# Designing a minibinder against an Acanthamoeba EF-hand protein

The starting design is a 63-residue, three-helix minibinder lying against an EF hand domain containing protein from Acanthamoeba castellanii. All structures and binding outcomes described here are computed, and none has been measured.

Target: MATSEEEVKECFKVFDTDNDSKIAISEIGLVIRALGKAPLQKEIEAIEAEAGGDGVVDFAQFMNFYRRKFRRPQDLEKEMREAFRALDATGNGIISSADLRMLLGSLGEPLESEDVESLLRAVSVDAEGNLSYEQLVDMLSGLAK

Starting design: MKLYKEMKKILKSDVTKRTYKKMFYLFKAAVLSVDFSDISDLIYILKSLPIFLKYEKKYKKKN

This is the structural model for those sequences.
């Protein structure tokens, strides 16, 4: 447990938009995850119900929830790889840049071309236009830690 | 999807220490909330990555 109470308070303050030393009950899970814990959605829902379902909590109340032991997803990187593997019809650990572009253009607003290109520049793409999605797993996992 | 939209709003705002911390915390929470059995969650986290990297670059350039 490397996170100090001072660090926890700092994060809490970022989400205290009304600057009244309280956050919405619906934000408890968000702040717990922002601090690096990985509660299951069921655990978040139980906390929200216990806190009253609606309303706010102050920092002391938040700390009582935050200090609980939460299950972490074991092998977060493994779960990410399995999700990418479901997209990888060949099973070779690669994804084409064309397929990645198609995914980034799906669901709601497509990602702007500038942002798509910026992502593709951040990874190593080979001469055939393919990339190892392990690079994406590493970036996502590293930034979340 | 909600966290992705919030990150996009912050991307358009002035870069301050507070907004950078919020962007970082939102991205971290988004990664830790992904349901990997749901492809839409994976797509949205992939869309969020360049937004975070772009904002991080802006912050570091200014500071």
């Amino acid at each position: 447990m490397a996170t100090s109470e001072e660090e926890v308070k700092e994060c809490f303050k970022v989400f205290d938009t009304d600057n009244d030393s309280k956050i919405a009950i619906s934000e408890i899970g968000l702040v717990i995850r922002a601090l690096g814990k990985a509660p299951l959605q069921k655990e978040i829902e139980a906390i929200e119900a216990e806190a009253g379902g609606d309303g706010v909590v102050d920092f002391a109340q938040f700390m009582n929830f935050y200090r609980r032991k939460f299950r972490r997803p074991q092998d977060l990187e493994k779960e990410m790889r399995e999700a990418f593997r479901a997209l990888d019809a060949t099973g070779n650990g690669i994804i084409s840049s064309a397929d990645l572009r198609m995914l980034l253009g799906s669901l709601g607003e497509p990602l702007e071309s500038e942002d798509v290109e910026s992502l593709l520049r951040a990874v190593s793409v080979d001469a055939e236009g393919n990339l190892s999605y392990e690079q994406l797993v590493d970036m996502l996992s590293g930034l979340a830690k | 999807m909600k966290l992705y939209k919030e990150m996009k709003k912050i991307l358009k705002s002035d870069v301050t220490k507070r907004t950078y911390k919020k962007m970082f915390y939102l991205f971290k929470a988004a990664v830790l909330s992904v349901d990997f059995s749901d492809i839409s969650d994976l797509i949205y986290i992939l869309k969020s990555l360049p937004i975070f990297l772009k904002y991080e670059k802006k912050y570091k350039k200014k500071n």

The binder's first helix touches target Leu30 and Glu109. Its second runs past target Val14, Phe15 and Ala34 and also reaches Leu140 and Leu143. A loop sets binder Phe36 against target Leu76 and Met80, and the third helix meets a hydrophobic surface including target Phe84, Leu104 and Leu119. Each step mutates the best design so far, called the incumbent, and is judged against it.

## Step 1: F24Y

Phe24, in the binder's second helix, only grazes target Leu143. Replacing it with tyrosine leaves predicted binding about the same, so the incumbent stays. Tyr24 hydrogen-bonds to the backbone of target Lys145, but losses elsewhere, including a salt bridge to target Glu114, may offset this.

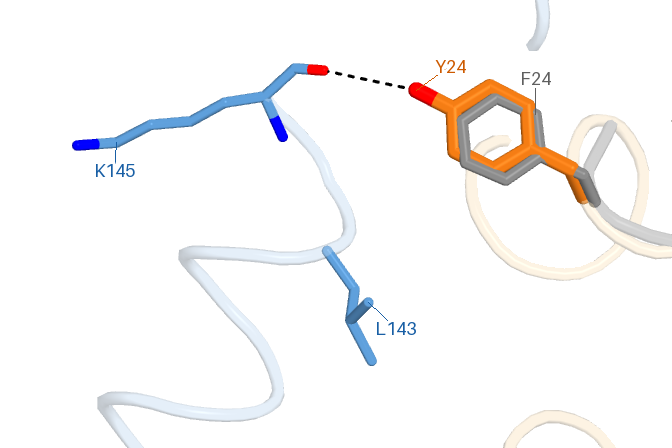
F24Y near target Leu143 and Lys145, with the old side chain gray, the new one orange and target residues blue. In every panel, a dashed line is a polar contact in that particular model; only those that persist from model to model count as bonds in the text.

## Step 2: L46A

Binder Leu46, in the third helix, rests against target Phe84. Shortening it to alanine is predicted to diminish binding, and the mutation is dropped. Ala46 touches target Leu104 but not Phe84; a lone methyl group probably leaves this hydrophobic site underfilled.

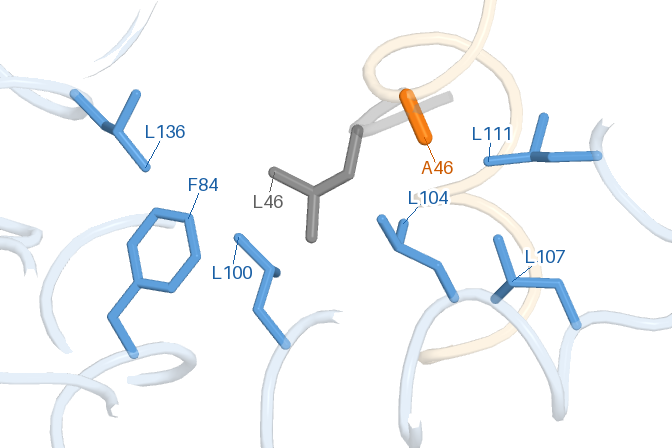
L46A among target Phe84, Leu100, Leu104 and Leu136.

## Step 3: K8E+K47F

In the first helix, binder Lys8 forms a salt bridge with target Glu109. In the third, Lys47 lies along target Leu104 and hydrogen-bonds to the backbone of Ser106, Leu107 and Glu109. The double mutant is far less likely to bind, by the model, and is discarded. It has no reliable placement from which to read contacts. Glu8 could repel Glu109, and phenylalanine's side chain cannot donate hydrogen bonds, but these effects cannot be separated.

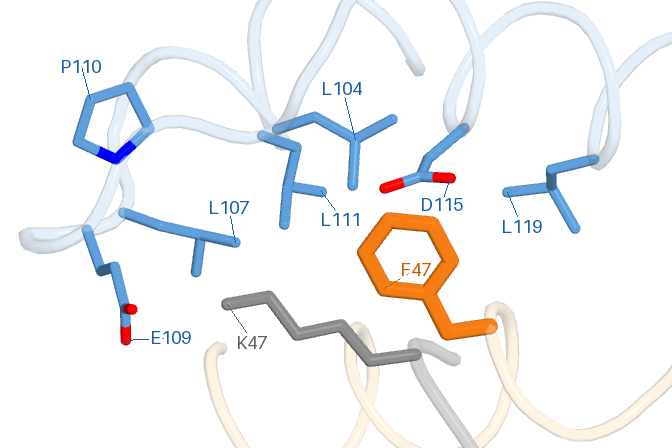
K47F with target Leu104, Leu107, Glu109 and Leu111.

## Step 4: K47E

Binder Lys47, with its bonds to the backbone around target Leu107, now changes alone. Glutamate is expected to reduce affinity, so lysine remains. Glu47 touches target Gly108 and Leu111 and keeps a bond to the Glu109 backbone, but loses those to Ser106 and Leu107. Backbone carbonyls likely suit a positive hydrogen-bond donor better than a carboxylate.

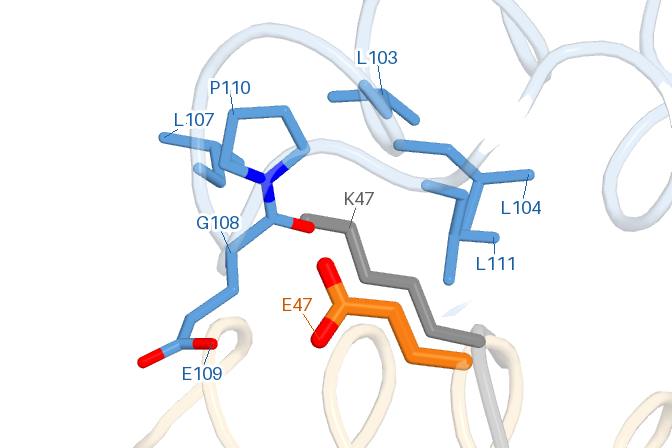
K47E beside target Leu104, Leu107, Gly108 and Glu109.

## Step 5: K2R+P50I

Lys2, in the binder's first helix, has no lasting target contact, while Pro50, in the third, touches target Leu111, Asp115 and Leu119. Together the mutations are predicted to stabilize the complex, and both enter the incumbent. Arg2 forms a salt bridge with target Glu27, Ile50 sits against Asp115 and Leu119, and binder Leu53 now reaches Leu119 too. The new charge pair, the removal of a helix-straining proline, or both could be responsible.

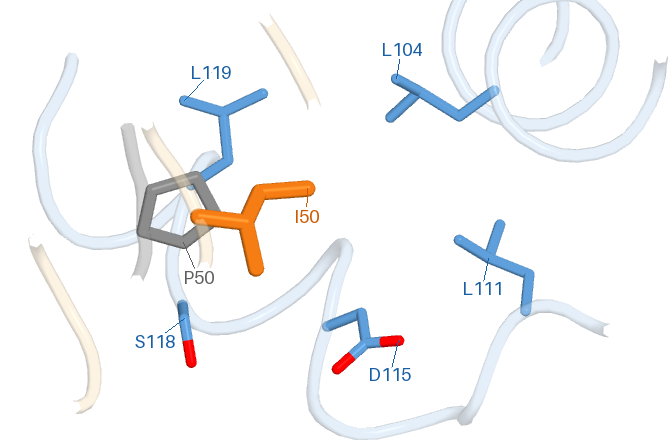
P50I near target Leu111, Asp115 and Leu119.

## Step 6: Y4F

Binder Tyr4, in the first helix, just brushes target Glu109. Removing its hydroxyl makes little difference to expected affinity, and the change is not kept. Phe4 settles against Glu109, suggesting that the hydroxyl contributes little.

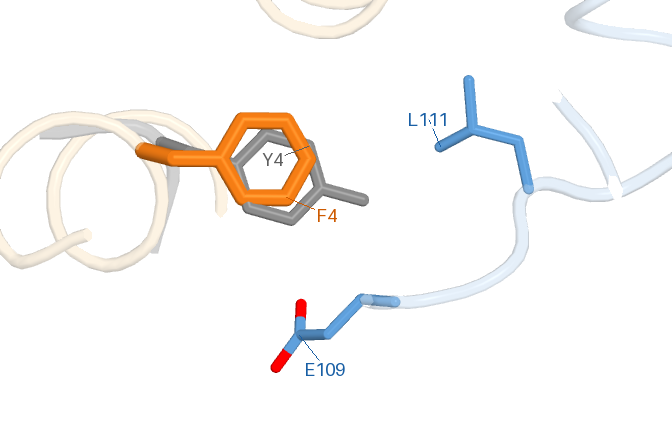
Y4F beside target Glu109 and Leu111.

## Step 7: F36L+L53M

The binder's loop residue Phe36 covers target Leu76, Glu79, Met80 and Ala83, and third-helix Leu53 meets Leu119 and Ala122. This variant is less likely to bind, by the model, and is set aside. Leu36 touches only the acidic Glu79 and Glu82, while Met53 keeps Leu119 but loses Ala122. Uncovering the hydrophobic patch at Leu76 and Met80 is a plausible cost, though neither mutation is isolated.

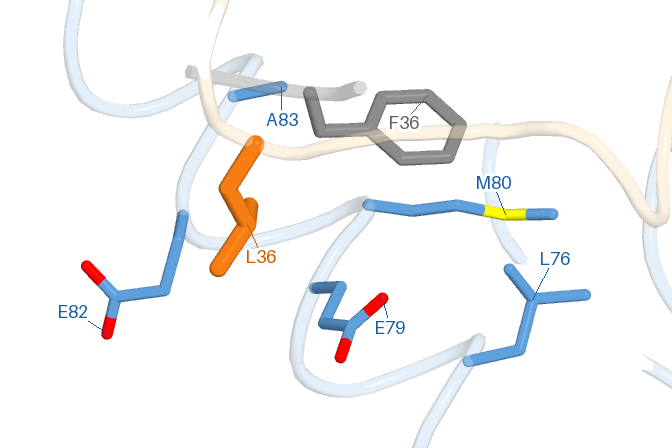
F36L with target Leu76, Glu79, Met80, Glu82 and Ala83.

## Step 8: L3Y

Binder Leu3, in the first helix, leans on target Leu30. Tyrosine here is predicted to boost binding and is carried forward. Tyr3 retains Leu30 and adds a hydrogen bond to target Arg33, while binder Arg2 and Lys28 gain bonds to the target backbone. A ring with a polar tip appears well matched to a leucine flanked by an arginine.

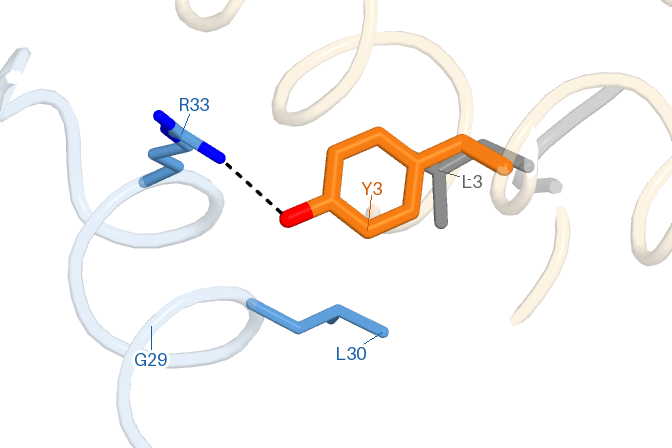
L3Y against target Gly29, Leu30 and Arg33.

## Step 9: M1R+I51L

Neither Met1, at the binder's N-terminus, nor Ile51, in its third helix, holds a persistent target contact. Changing both is predicted to destabilize the complex greatly, and the incumbent stands. The new residues also stay clear of the target, so the contacts do not explain the result.

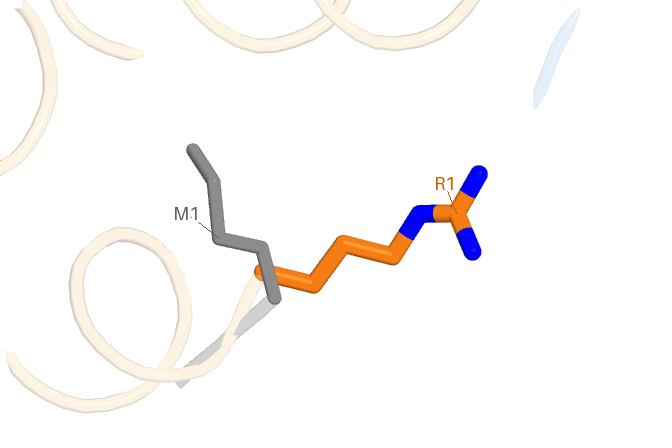
M1R, with no target residue close enough to draw.

## Step 10: V34F+F36E

In the binder's loop, Val34 makes no regular target contact, while Phe36 lies on target Leu76, Glu79 and Met80. The pair is expected to enhance affinity and becomes part of the incumbent. Phe34 takes over that patch and reaches Ala83, and the backbones of binder residues 32 and 34 hydrogen-bond to target Arg71. Glu36 sits near the like-charged Glu79 and Glu82. The relocated ring and backbone bonds may outweigh that repulsion, although neither mutation is tested alone.

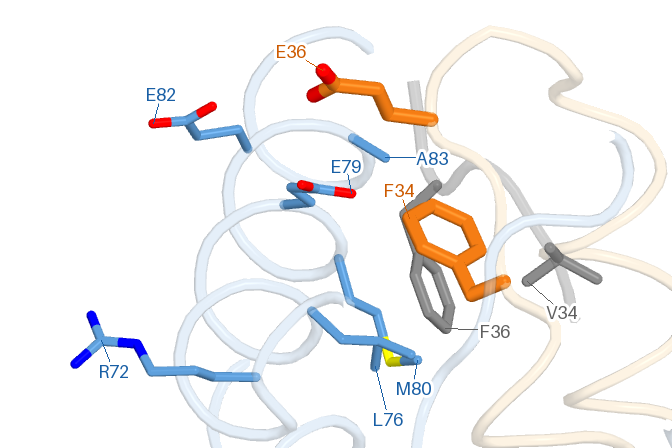
V34F+F36E with target Leu76, Glu79, Met80, Glu82 and Ala83.

## Step 11: L46V

Binder Leu46 by now touches target Phe84, Leu104 and Leu136. With valine, predicted binding is essentially unchanged, and leucine is retained. Val46 keeps only Leu104. It may supply enough bulk where alanine does not, though the surrounding design has changed since step 2.

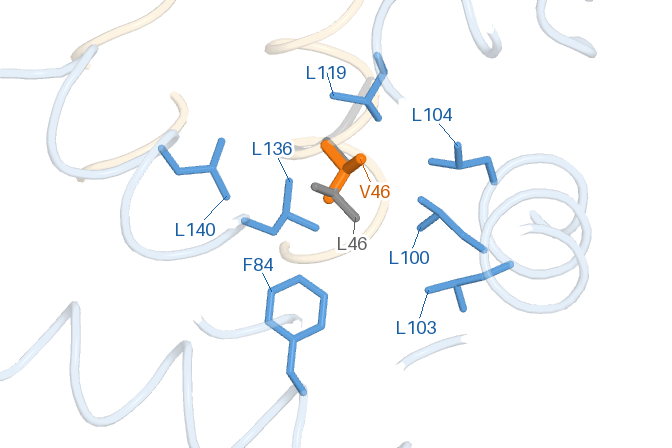
L46V among target Phe84, Leu104 and Leu136.

## Step 12: L32V+Y44T

Leu32, late in the binder's second helix, touches target Arg33, Gly36 and Ala38 and bonds through its backbone to Arg71; third-helix Tyr44 rests on target Leu107. The smaller pair is predicted to diminish binding and is not adopted. Val32 keeps only Ala38, Thr44 loses contact, and binder Phe34 slips from Arg71 and Leu76. Lost packing at either site could account for this.

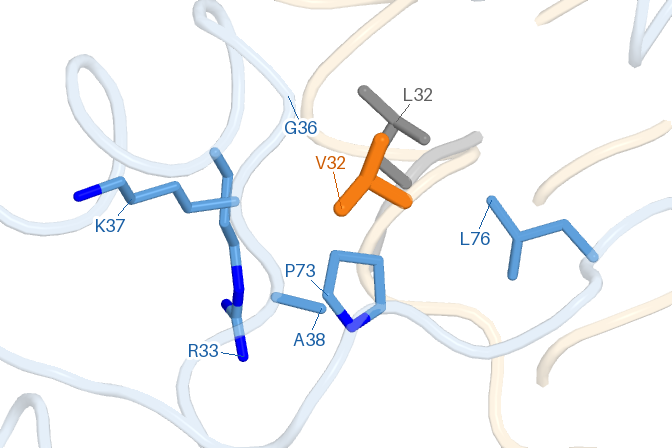
L32V near target Arg33, Gly36 and Ala38.

## Step 13: Y4F+S48V

Binder Tyr4 skims target Glu109, and Ser48, in the third helix, has no stable target contact. Mutating both is expected to reduce affinity, so neither change is kept. Phe4 meets Glu109 and Leu111, Val48 touches nothing consistently, and binder Arg18 and Lys28 lose bonds to the backbone of target Val14 and Ala34. Since Y4F alone is neutral in an earlier incumbent, suspicion falls tentatively on S48V.

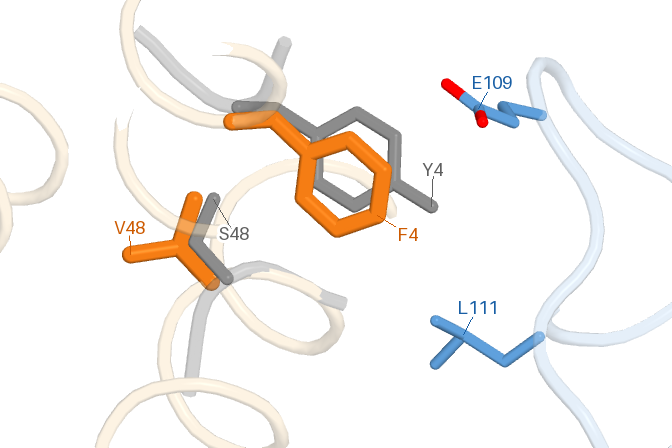
Y4F+S48V, with target Glu109 and Leu111.

## Step 14: M1R+S37G

Binder Met1 and the loop residue Ser37 both lack steady contact with the target. By the model, this variant is much less likely to bind, and it is rejected. Neither replacement engages the target, and the contacts offer little explanation. Glycine may loosen the loop, but M1R, shared with step 9, is the common suspect.

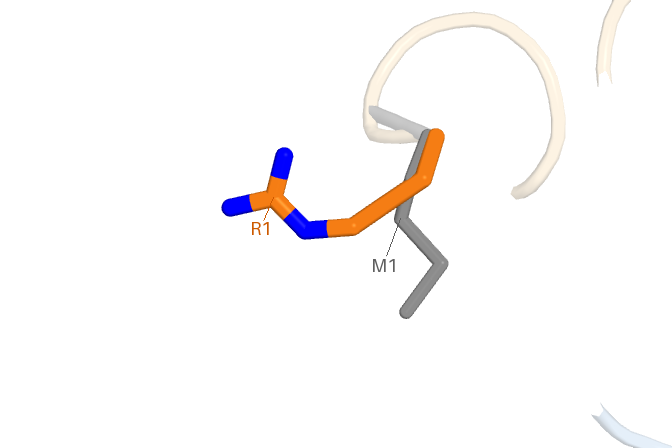
M1R, with no target residue within drawing range.

## Step 15: K28W+L32W

In the binder's second helix, Lys28 touches target Ala34 and Ala144 and hydrogen-bonds to their backbones, while Leu32 nestles against Arg33, Gly36 and Ala38. Two tryptophans are predicted to destabilize the complex, leaving the incumbent in place. Trp28 trades the lysine's bonds for one to the Leu143 backbone. Trp32 spreads onto Pro73, Leu76 and Ala144 but loses the bond to Arg71. Wider contact apparently fails to repay the lost bonds or possible crowding.

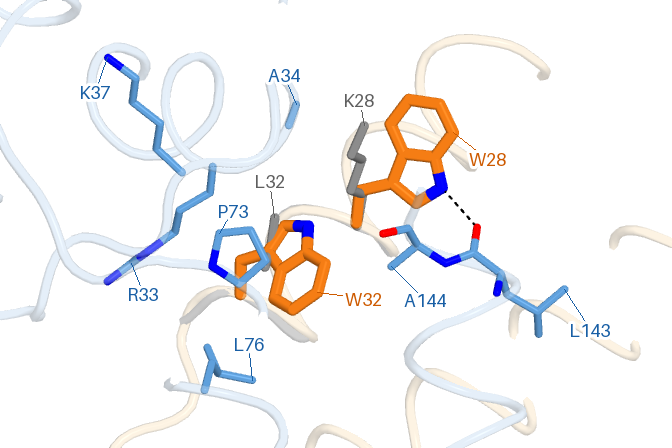
K28W+L32W with target Arg33, Ala34, Leu76, Leu143 and Ala144.

## Step 16: I43Y

Binder Ile43, in the third helix, lies against target Leu103 and Leu107. Tyrosine neither boosts nor diminishes predicted binding appreciably, so isoleucine stays. Tyr43 touches the same leucines, suggesting room for either shape.

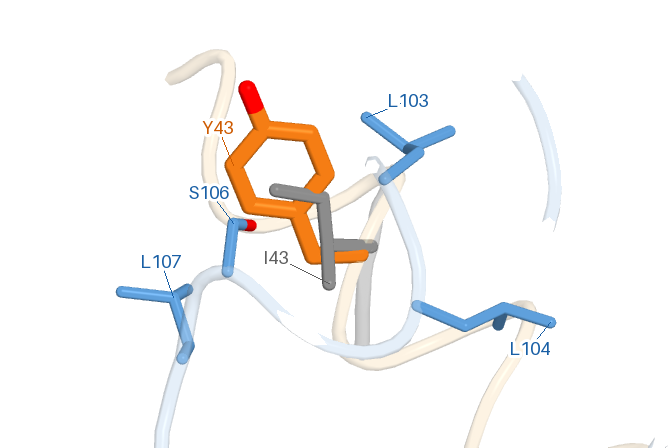
I43Y beside target Leu103 and Leu107.

## The best design and what the target favors

The best design comes from step 10 and carries K2R+L3Y+V34F+F36E+P50I. Its interface is confidently modelled, and it is predicted to bind far better than the start.

Final design: MRYYKEMKKILKSDVTKRTYKKMFYLFKAAVLSFDESDISDLIYILKSLIIFLKYEKKYKKKN

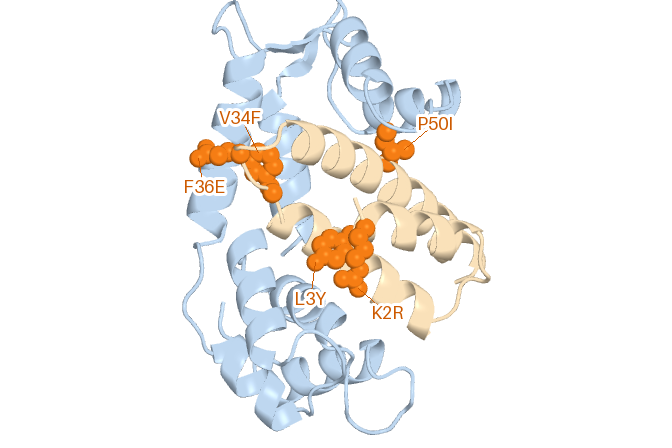
The final complex, with the target pale blue, the binder pale orange and side chains that differ from the start as orange spheres.

The predictions favor a broad hydrophobic core. Binder Tyr25 covers target Val14 and Phe15, while Phe27, Leu42, Ile43, Leu46, Leu49 and Ile50 line the surface running from target Phe84 through Leu104 and Leu119 to Leu140. Position 46 appears to need more bulk than alanine, and position 43 accepts isoleucine or tyrosine. The favored loops place an aromatic ring on target Leu76 and Met80, from position 34 in the best design.

Around this core, the model prefers tyrosine at binder position 3, against target Leu30 and Arg33, and lysine at 47, bonding to the backbone near target Leu107. The best design also pairs Arg2 and Lys8 with target Glu27 and Glu109, and keeps Lys28 and Leu32 near target Ala34 and Arg71.

The predictions disfavor glutamate at binder position 47. On evidence from paired mutations only, they also argue against shrinking positions 32 and 44, placing tryptophans at 28 and 32, and introducing arginine at position 1. Additional contacts alone do not ensure better predicted binding, and residues away from the interface cannot be assumed free to change.